A binder for this site on thioredoxin from Halobacteria faces a mixed chemical problem. The surface is built largely from loops, where nonpolar side chains lie among charged groups and exposed backbone. Burying the nonpolar parts is generally favorable, but polar groups that lose their water need new partners.

Target sequence: MSSTDSASAPTKPVRIETVAELDALVDEHDRVLLDIYTKGCTLCQSIEPVLGNVAKATDVVVAMINPQTDMAVAEQYTIRSVPTLLLFEDGALVDRLADGFQGAQAIVDFVERPE

Starting binder, an 80-residue minibinder: QSLKENKKILLRLAREVLAIVQKHDPSFTVDVNDVLKGDEKAFQKLAKGMAKAIEKSDKPKEDKKLLGRMTFFYQLVQNQ

The predicted pose of the binder on its target:
């Protein structure tokens, strides 16, 4: 059964495969959080529940991409570590969180940037 | 030449990770050349050893950064 009840933003993380799909989400929604991950990544797996909570509890659309054999997203955004989170607001990349962040509270702080 | 460069980066990262793991567990061994060749068991053994070392680390952010970088470059090299 296709989802026909809503034109609103997704309330669960969306798995995408291409930069074009990312561009579409970023164009459609005010705030997009992109999680870049790879297979076999324990740190990546540990944050998935937090990303689910962000998607459900906030107005941020959460997307997840595994760039598999084509590293175009990694090249475009200079990704050199996993997991890496990119925050897009109003069509623009405004911040990134990578390199040693500690889990749920760091992600919440990153998304809810009160300053 | 990007594969060659990525293999050099992975080798450096794997050696750095191994040094940290061995500081916390001197009996730990893995052949980093097996990691470079895509031996999943060698990679997972090294990554798990690092995860355990991180639990006891006084620099958990820095150590997680190193593990995340090694993991990324391991997958990058395997995908090439």

All structures and binding outcomes here are computed rather than measured, and only experiments could confirm them. Each trial alters the incumbent, the best design so far, and is compared with it.

## Trial 1

On binder helix 4, Lys64 touches target Leu43 and hydrogen-bonds to target Gln102, while binder Arg69 makes a backbone hydrogen bond to target Ser81. What do K64A and R69Q do together?

Prediction: The variant is a better predicted binder and becomes the incumbent. Ala64 rests against target Gly100, which binder Lys61 releases, and Gln69 keeps the bond to Ser81. Both substitutions remove a long, positive side chain, but neither can be credited alone.

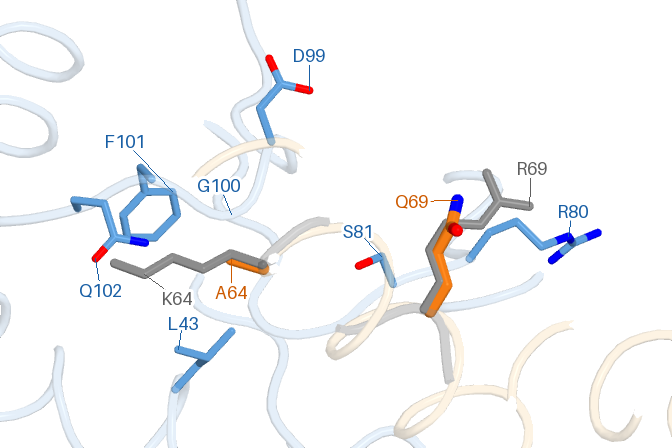
K64A and R69Q near target Leu43, Ser81, Gly100 and Gln102, with old side chains gray, new ones orange and target residues blue. Each close-up shows one of several predicted models, with close polar atoms joined by dashes; a bond that most other predictions lack is treated as absent in the text.

## Trial 2

Binder Thr71 lies against target Cys41 and Val82, and binder Phe73 against target Arg80. How does the pair T71I and F73Q fare?

Prediction: It gives a poorer predicted binder. Ile71 keeps the threonine's partners, while Gln73 has no lasting contact with the target. This trial alone cannot say which substitution is costly.

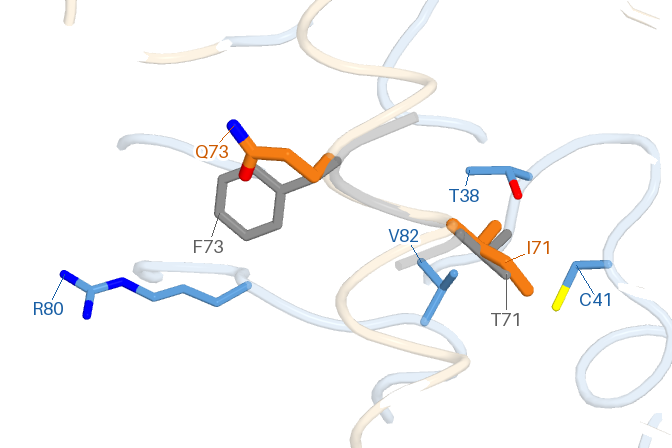
T71I and F73Q beside target Cys41, Arg80 and Val82.

## Trial 3

Binder Gln69 meets target Ser81 through a backbone hydrogen bond. What follows from Q69W?

Prediction: This is a far poorer predicted binder, with no reliable placement on the target. The rigid indole may be hard to accommodate where flexible arginine and glutamine both fit.

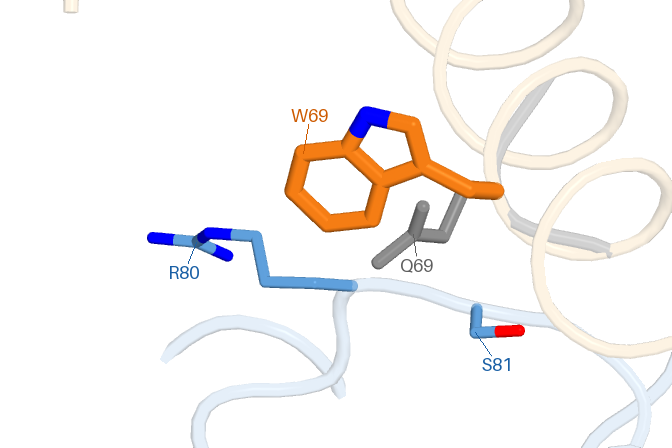
Q69W, laid onto the incumbent's pose, near target Arg80 and Ser81.

## Trial 4

Q69Y replaces the same glutamine, bonded to target Ser81, with a hydroxyl-bearing ring. How does tyrosine compare?

Prediction: It too yields a far poorer predicted binder whose bound position is uncertain. The two results suggest that large aromatic side chains do not suit this spot.

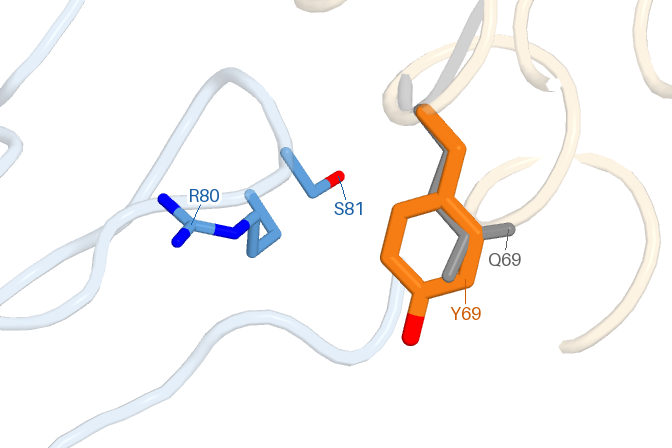
Q69Y, laid onto the incumbent's pose, near target Arg80 and Ser81.

## Trial 5

Binder Phe73 leans on target Arg80. What does F73Q do by itself?

Prediction: The variant is about as good a predicted binder as the incumbent, which stays. Gln73 gives up the contact, so the ring appears dispensable. By inference, T71I is the likely source of the loss in trial 2.

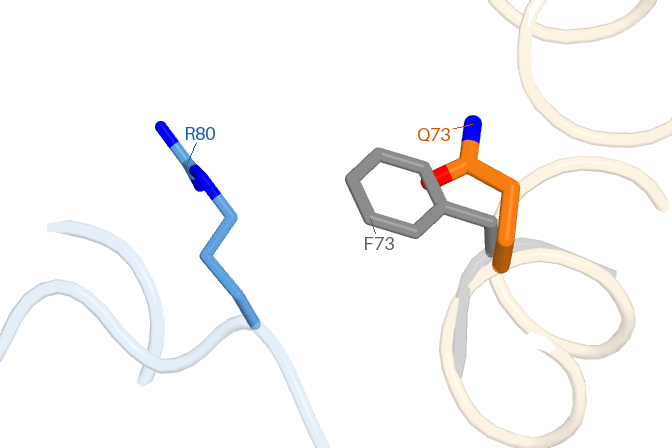
F73Q beside target Arg80.

## Trial 6

Binder Gly68 and target Val82 share a hydrogen bond from backbone to backbone. What is the effect of G68T?

Prediction: A far poorer predicted binder results, and no dependable complex emerges. Such a bond needs the two main chains close together, and glycine, lacking a side chain, probably permits an approach that threonine hinders.

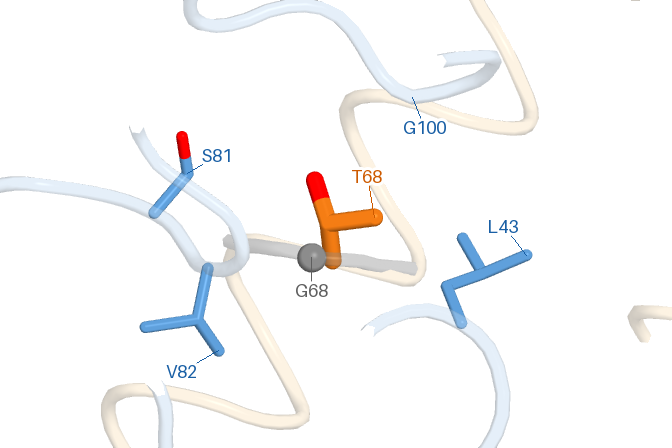
G68T among target Leu43, Ser81, Val82 and Gly100.

## Trial 7

Binder Thr71 contacts target Cys41 and Val82. How does T71W compare?

Prediction: It makes a comparable predicted binder, and threonine is retained. Trp71 keeps Cys41 and trades Val82 for target Gly40. One contact may offset the other, and bulk as such appears tolerable here.

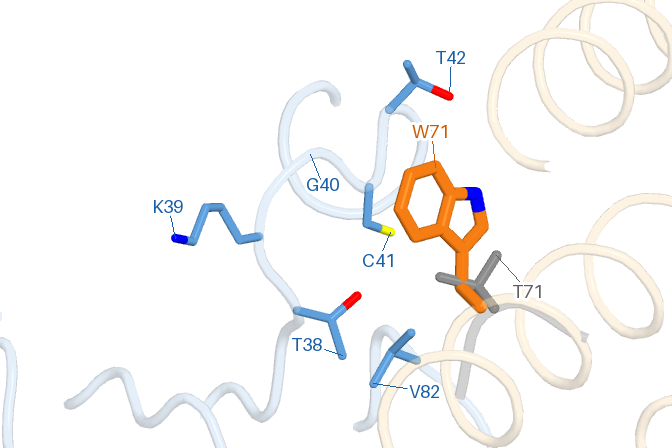
T71W near target Gly40, Cys41 and Val82.

## Trial 8

Further along binder helix 4, Gln75 touches target Thr38. What happens with Q75F?

Prediction: The design is a far better predicted binder and takes over as incumbent. Phe75 keeps Thr38 and also reaches target Pro67, Gln68 and Met71. The ring probably buries nonpolar surface that the glutamine leaves uncovered. The gain comes even though binder Gln69 loses its bond to target Ser81.

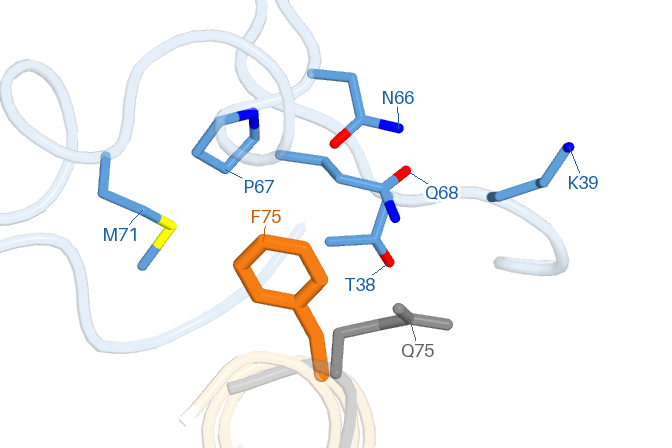
Q75F with target Thr38, Pro67, Gln68 and Met71.

## Trial 9

Binder Phe72 nestles among target Ala74, Ile79, Arg80, Ser81 and Val82, while binder Asn79 hydrogen-bonds to target Gln68. What comes of F72Y with N79H?

Prediction: Together they make a poorer predicted binder. Tyr72 gains a hydrogen bond to the backbone of target Ile79 but loses Ala74, and His79 touches Gln68 without bonding to it. Either change could be responsible, so a new hydrogen bond does not guarantee a net gain.

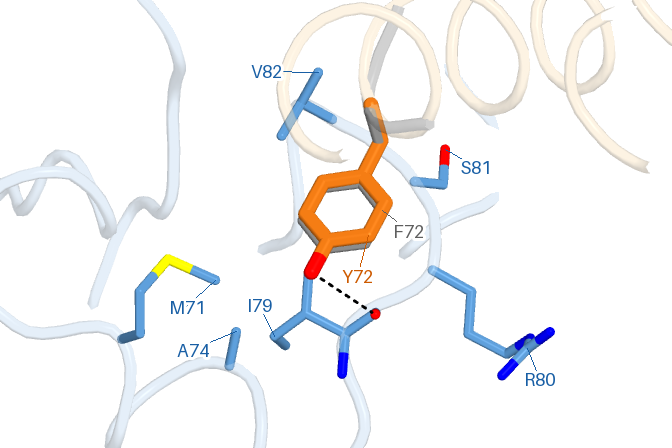
F72Y among target Ala74, Ile79, Arg80, Ser81 and Val82.

## Trial 10

G68M puts a flexible side chain on the binder glycine whose backbone bonds to that of target Val82. What is the result?

Prediction: The variant is a much poorer predicted binder. Met68 keeps the bond and touches target Leu43, Val82, Pro83, Ala98 and Gly100. Elsewhere, binder Lys65, Leu67 and Phe75 lose target Asp99, Leu43 and Pro67 respectively, although Phe75 picks up target Lys39 and Gly40. Making room for methionine seems to shift the helix out of its preferred seat.

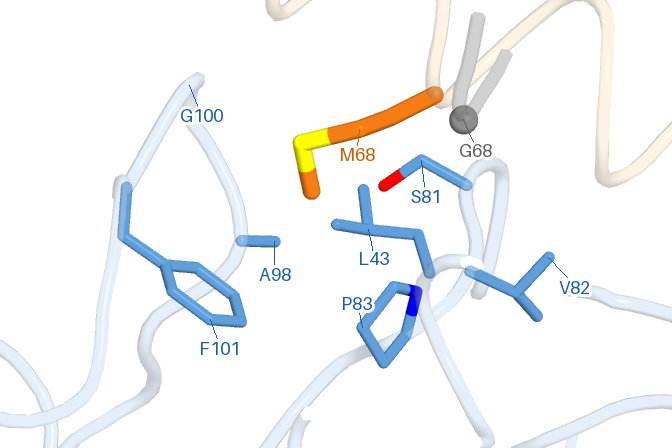
G68M near target Leu43, Val82, Pro83, Ala98 and Gly100.

## Trial 11

The ring of binder Phe72 lies against target Ala74 and the loop from Ile79 to Val82. How does F72E fare?

Prediction: With glutamate, the design is a far poorer predicted binder and cannot be placed reliably. Losing the ring and bringing a charge into a partly nonpolar patch probably outweigh any attraction to target Arg80.

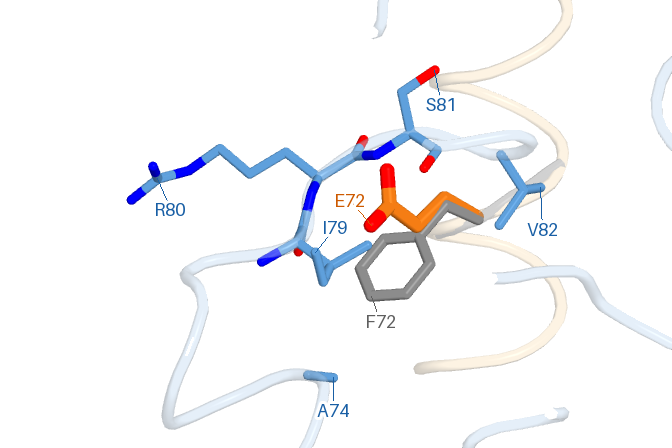
F72E, laid onto the incumbent's pose, near target Ala74, Ile79, Arg80 and Val82.

## Trial 12

In the incumbent, binder Ala64 sits against target Gly100 and Phe101. What does A64I do?

Prediction: It produces a far poorer predicted binder. Ile64 keeps Gly100 but exchanges Phe101 for target Gln102. Branching close to the backbone may fit this loop badly, though the modest contact change does not explain so large a loss.

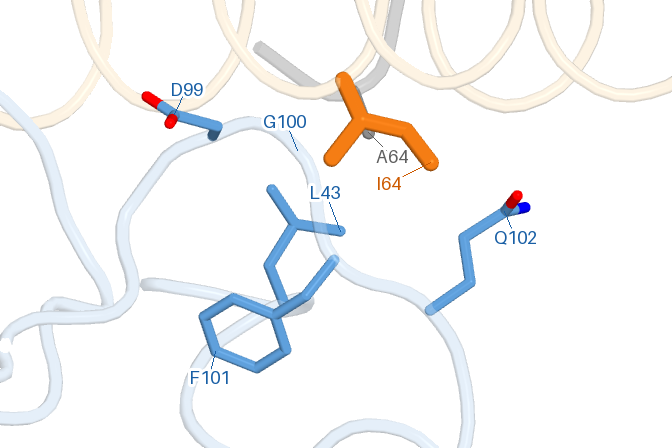
A64I beside target Gly100, Phe101 and Gln102.

## Trial 13

Binder Thr71 still touches target Cys41 and Val82. What is expected of T71L?

Prediction: Leucine makes this a far poorer predicted binder. It keeps Cys41 and contacts target Leu43 in place of Val82. Tryptophan is larger and also loses Val82, yet is tolerated in an earlier incumbent, so neither size nor that contact explains the result.

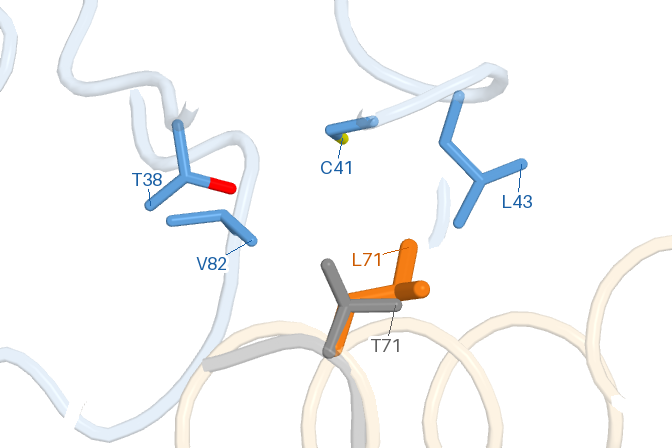
T71L near target Cys41, Leu43 and Val82.

## Trial 14

Ala47, on binder helix 3, has no persistent contact with the target. What does A47Q change?

Prediction: The result is a better predicted binder and the new incumbent. Gln47 lies against target Cys41 and Thr42, hydrogen-bonding to the backbone of target Gly40 and Thr42 and to the Thr42 side chain. Its amide apparently reaches polar groups that alanine cannot, adding an anchor outside helix 4.

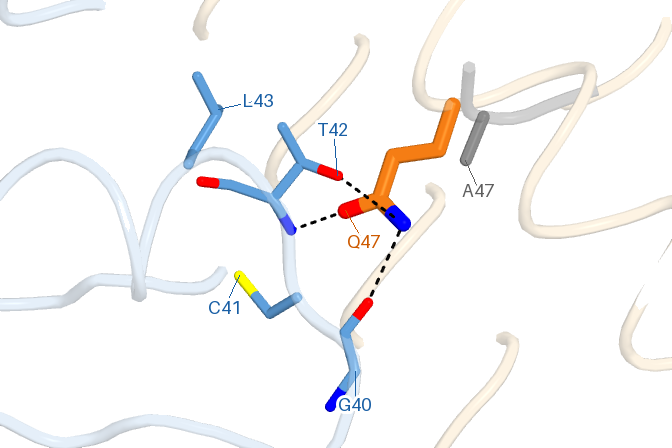
A47Q with target Gly40, Cys41 and Thr42.

## Trial 15

Binder Pro60, on helix 4, has no stable target partner, whereas binder Phe72 contacts target Ala74 and Ile79 through Val82. What do P60Q and F72V do together?

Prediction: The pair gives a far poorer predicted binder with no well-defined binding arrangement. Valine is plausibly too short to fill the ring's place, but a contribution from P60Q cannot be excluded.

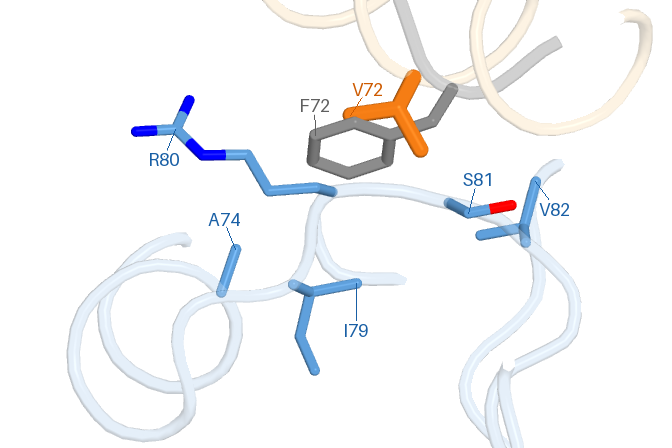
F72V among target Ala74, Ile79, Arg80 and Val82.

## Trial 16

Binder Gln47 hydrogen-bonds to target Gly40 and Thr42 and touches Cys41 between them. How does Q47Y compare?

Prediction: This variant is a much poorer predicted binder. Tyr47 bonds to the backbone of target Thr42 and Leu43 but leaves Gly40 and Cys41. Binder Leu67 also loses target Leu43, and binder Phe75 loses target Pro67 and Met71. The ring may form its bonds at the expense of helix 4's fit.

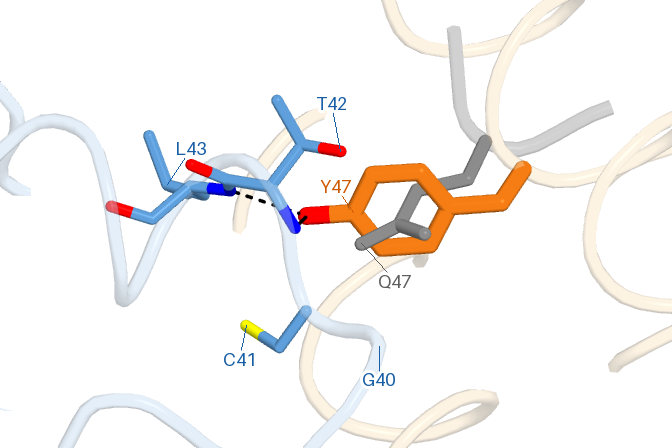
Q47Y beside target Gly40, Cys41, Thr42 and Leu43.

## Trial 17

Binder Gly68 bonds to the backbone of target Val82, and binder Asn79 to target Gln68. What follows from G68L with N79H?

Prediction: The design is a far poorer predicted binder, and its position on the target is unresolved. Given the threonine and methionine results, crowding by Leu68 is the likelier cause, though N79H may add to the loss.

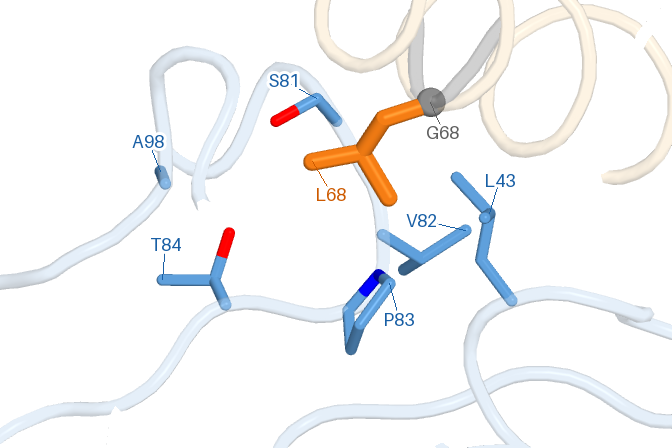
G68L, laid onto the incumbent's pose, near target Leu43, Val82 and Pro83.

## Trial 18

Binder Phe73 rests against target Arg80. What does adding a hydroxyl through F73Y do?

Prediction: The variant is neither a clearly better nor a clearly poorer predicted binder, so the incumbent stands. Tyr73 only grazes Arg80, and binder Ala64 loses target Gly100. As with F73Q, the Arg80 contact seems to matter little.

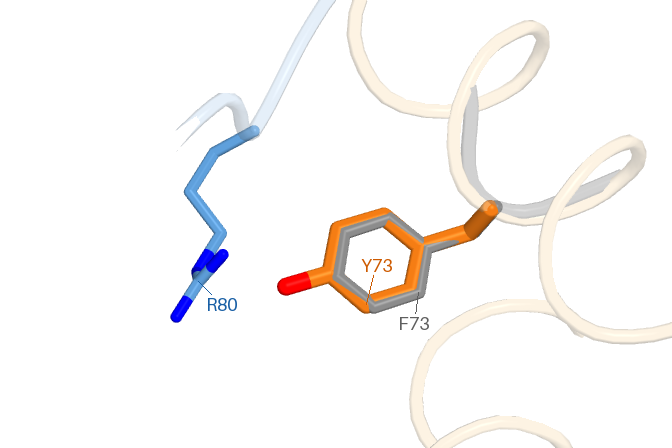
F73Y beside target Arg80.

## Trial 19

Lys61, on binder helix 4, brushes target Gly100 and Gln102. What is the effect of K61G?

Prediction: A similar predicted binder results, and the substitution is not kept. Gly61 is just as marginally engaged with those residues, which suggests that the lysine side chain contributes little.

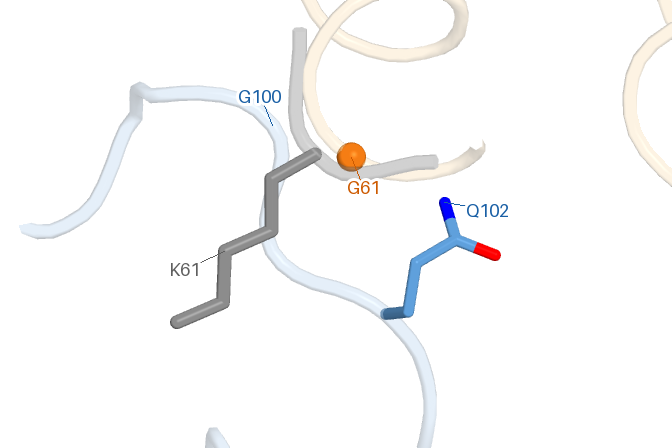
K61G near target Gly100 and Gln102.

## What the target asks of a binder

The best design is the incumbent from trial 14. It carries A47Q, K64A, R69Q and Q75F and is a far better predicted binder than the start, with a confidently modelled interface.

Final sequence: QSLKENKKILLRLAREVLAIVQKHDPSFTVDVNDVLKGDEKAFQKLQKGMAKAIEKSDKPKEDAKLLGQMTFFYFLVQNQ

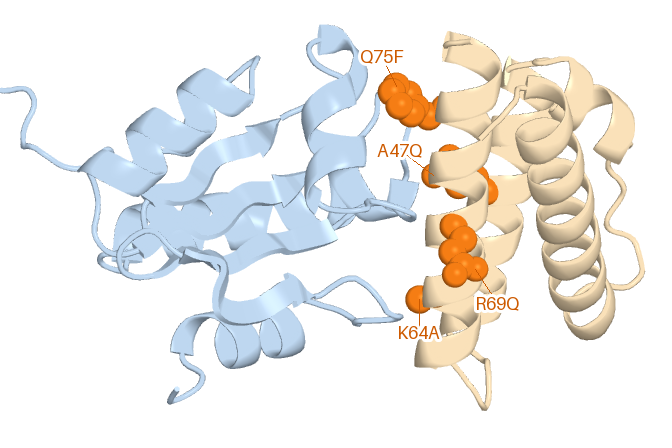
The whole final complex, with the target pale blue, the binder pale orange and side chains that differ from the start as orange spheres.

The predictions favor a helix that lies close to the target and presents nonpolar rings to it. Binder Gly68 appears to let the backbone meet target Val82, binder Phe72 covers target Ala74 and the Ile79 to Val82 loop, and binder Phe75 spans target Thr38, Pro67, Gln68 and Met71. Amides suit the polar surroundings: binder Gln47 bonds to target Gly40 and Thr42, joined in the final model by binder Gln44 at target Gly40 and binder Asn79 at target Gln68.

Elsewhere on the binder, the predictions favor alanine over isoleucine at 64 and threonine over leucine, and probably isoleucine, at 71, where tryptophan is tolerated. Positions 61 and 73 accept the changes tried. The modelled results argue against adding a side chain at 68, replacing the ring at 72 with an acidic or probably a short residue, and placing large aromatics at 47 or 69.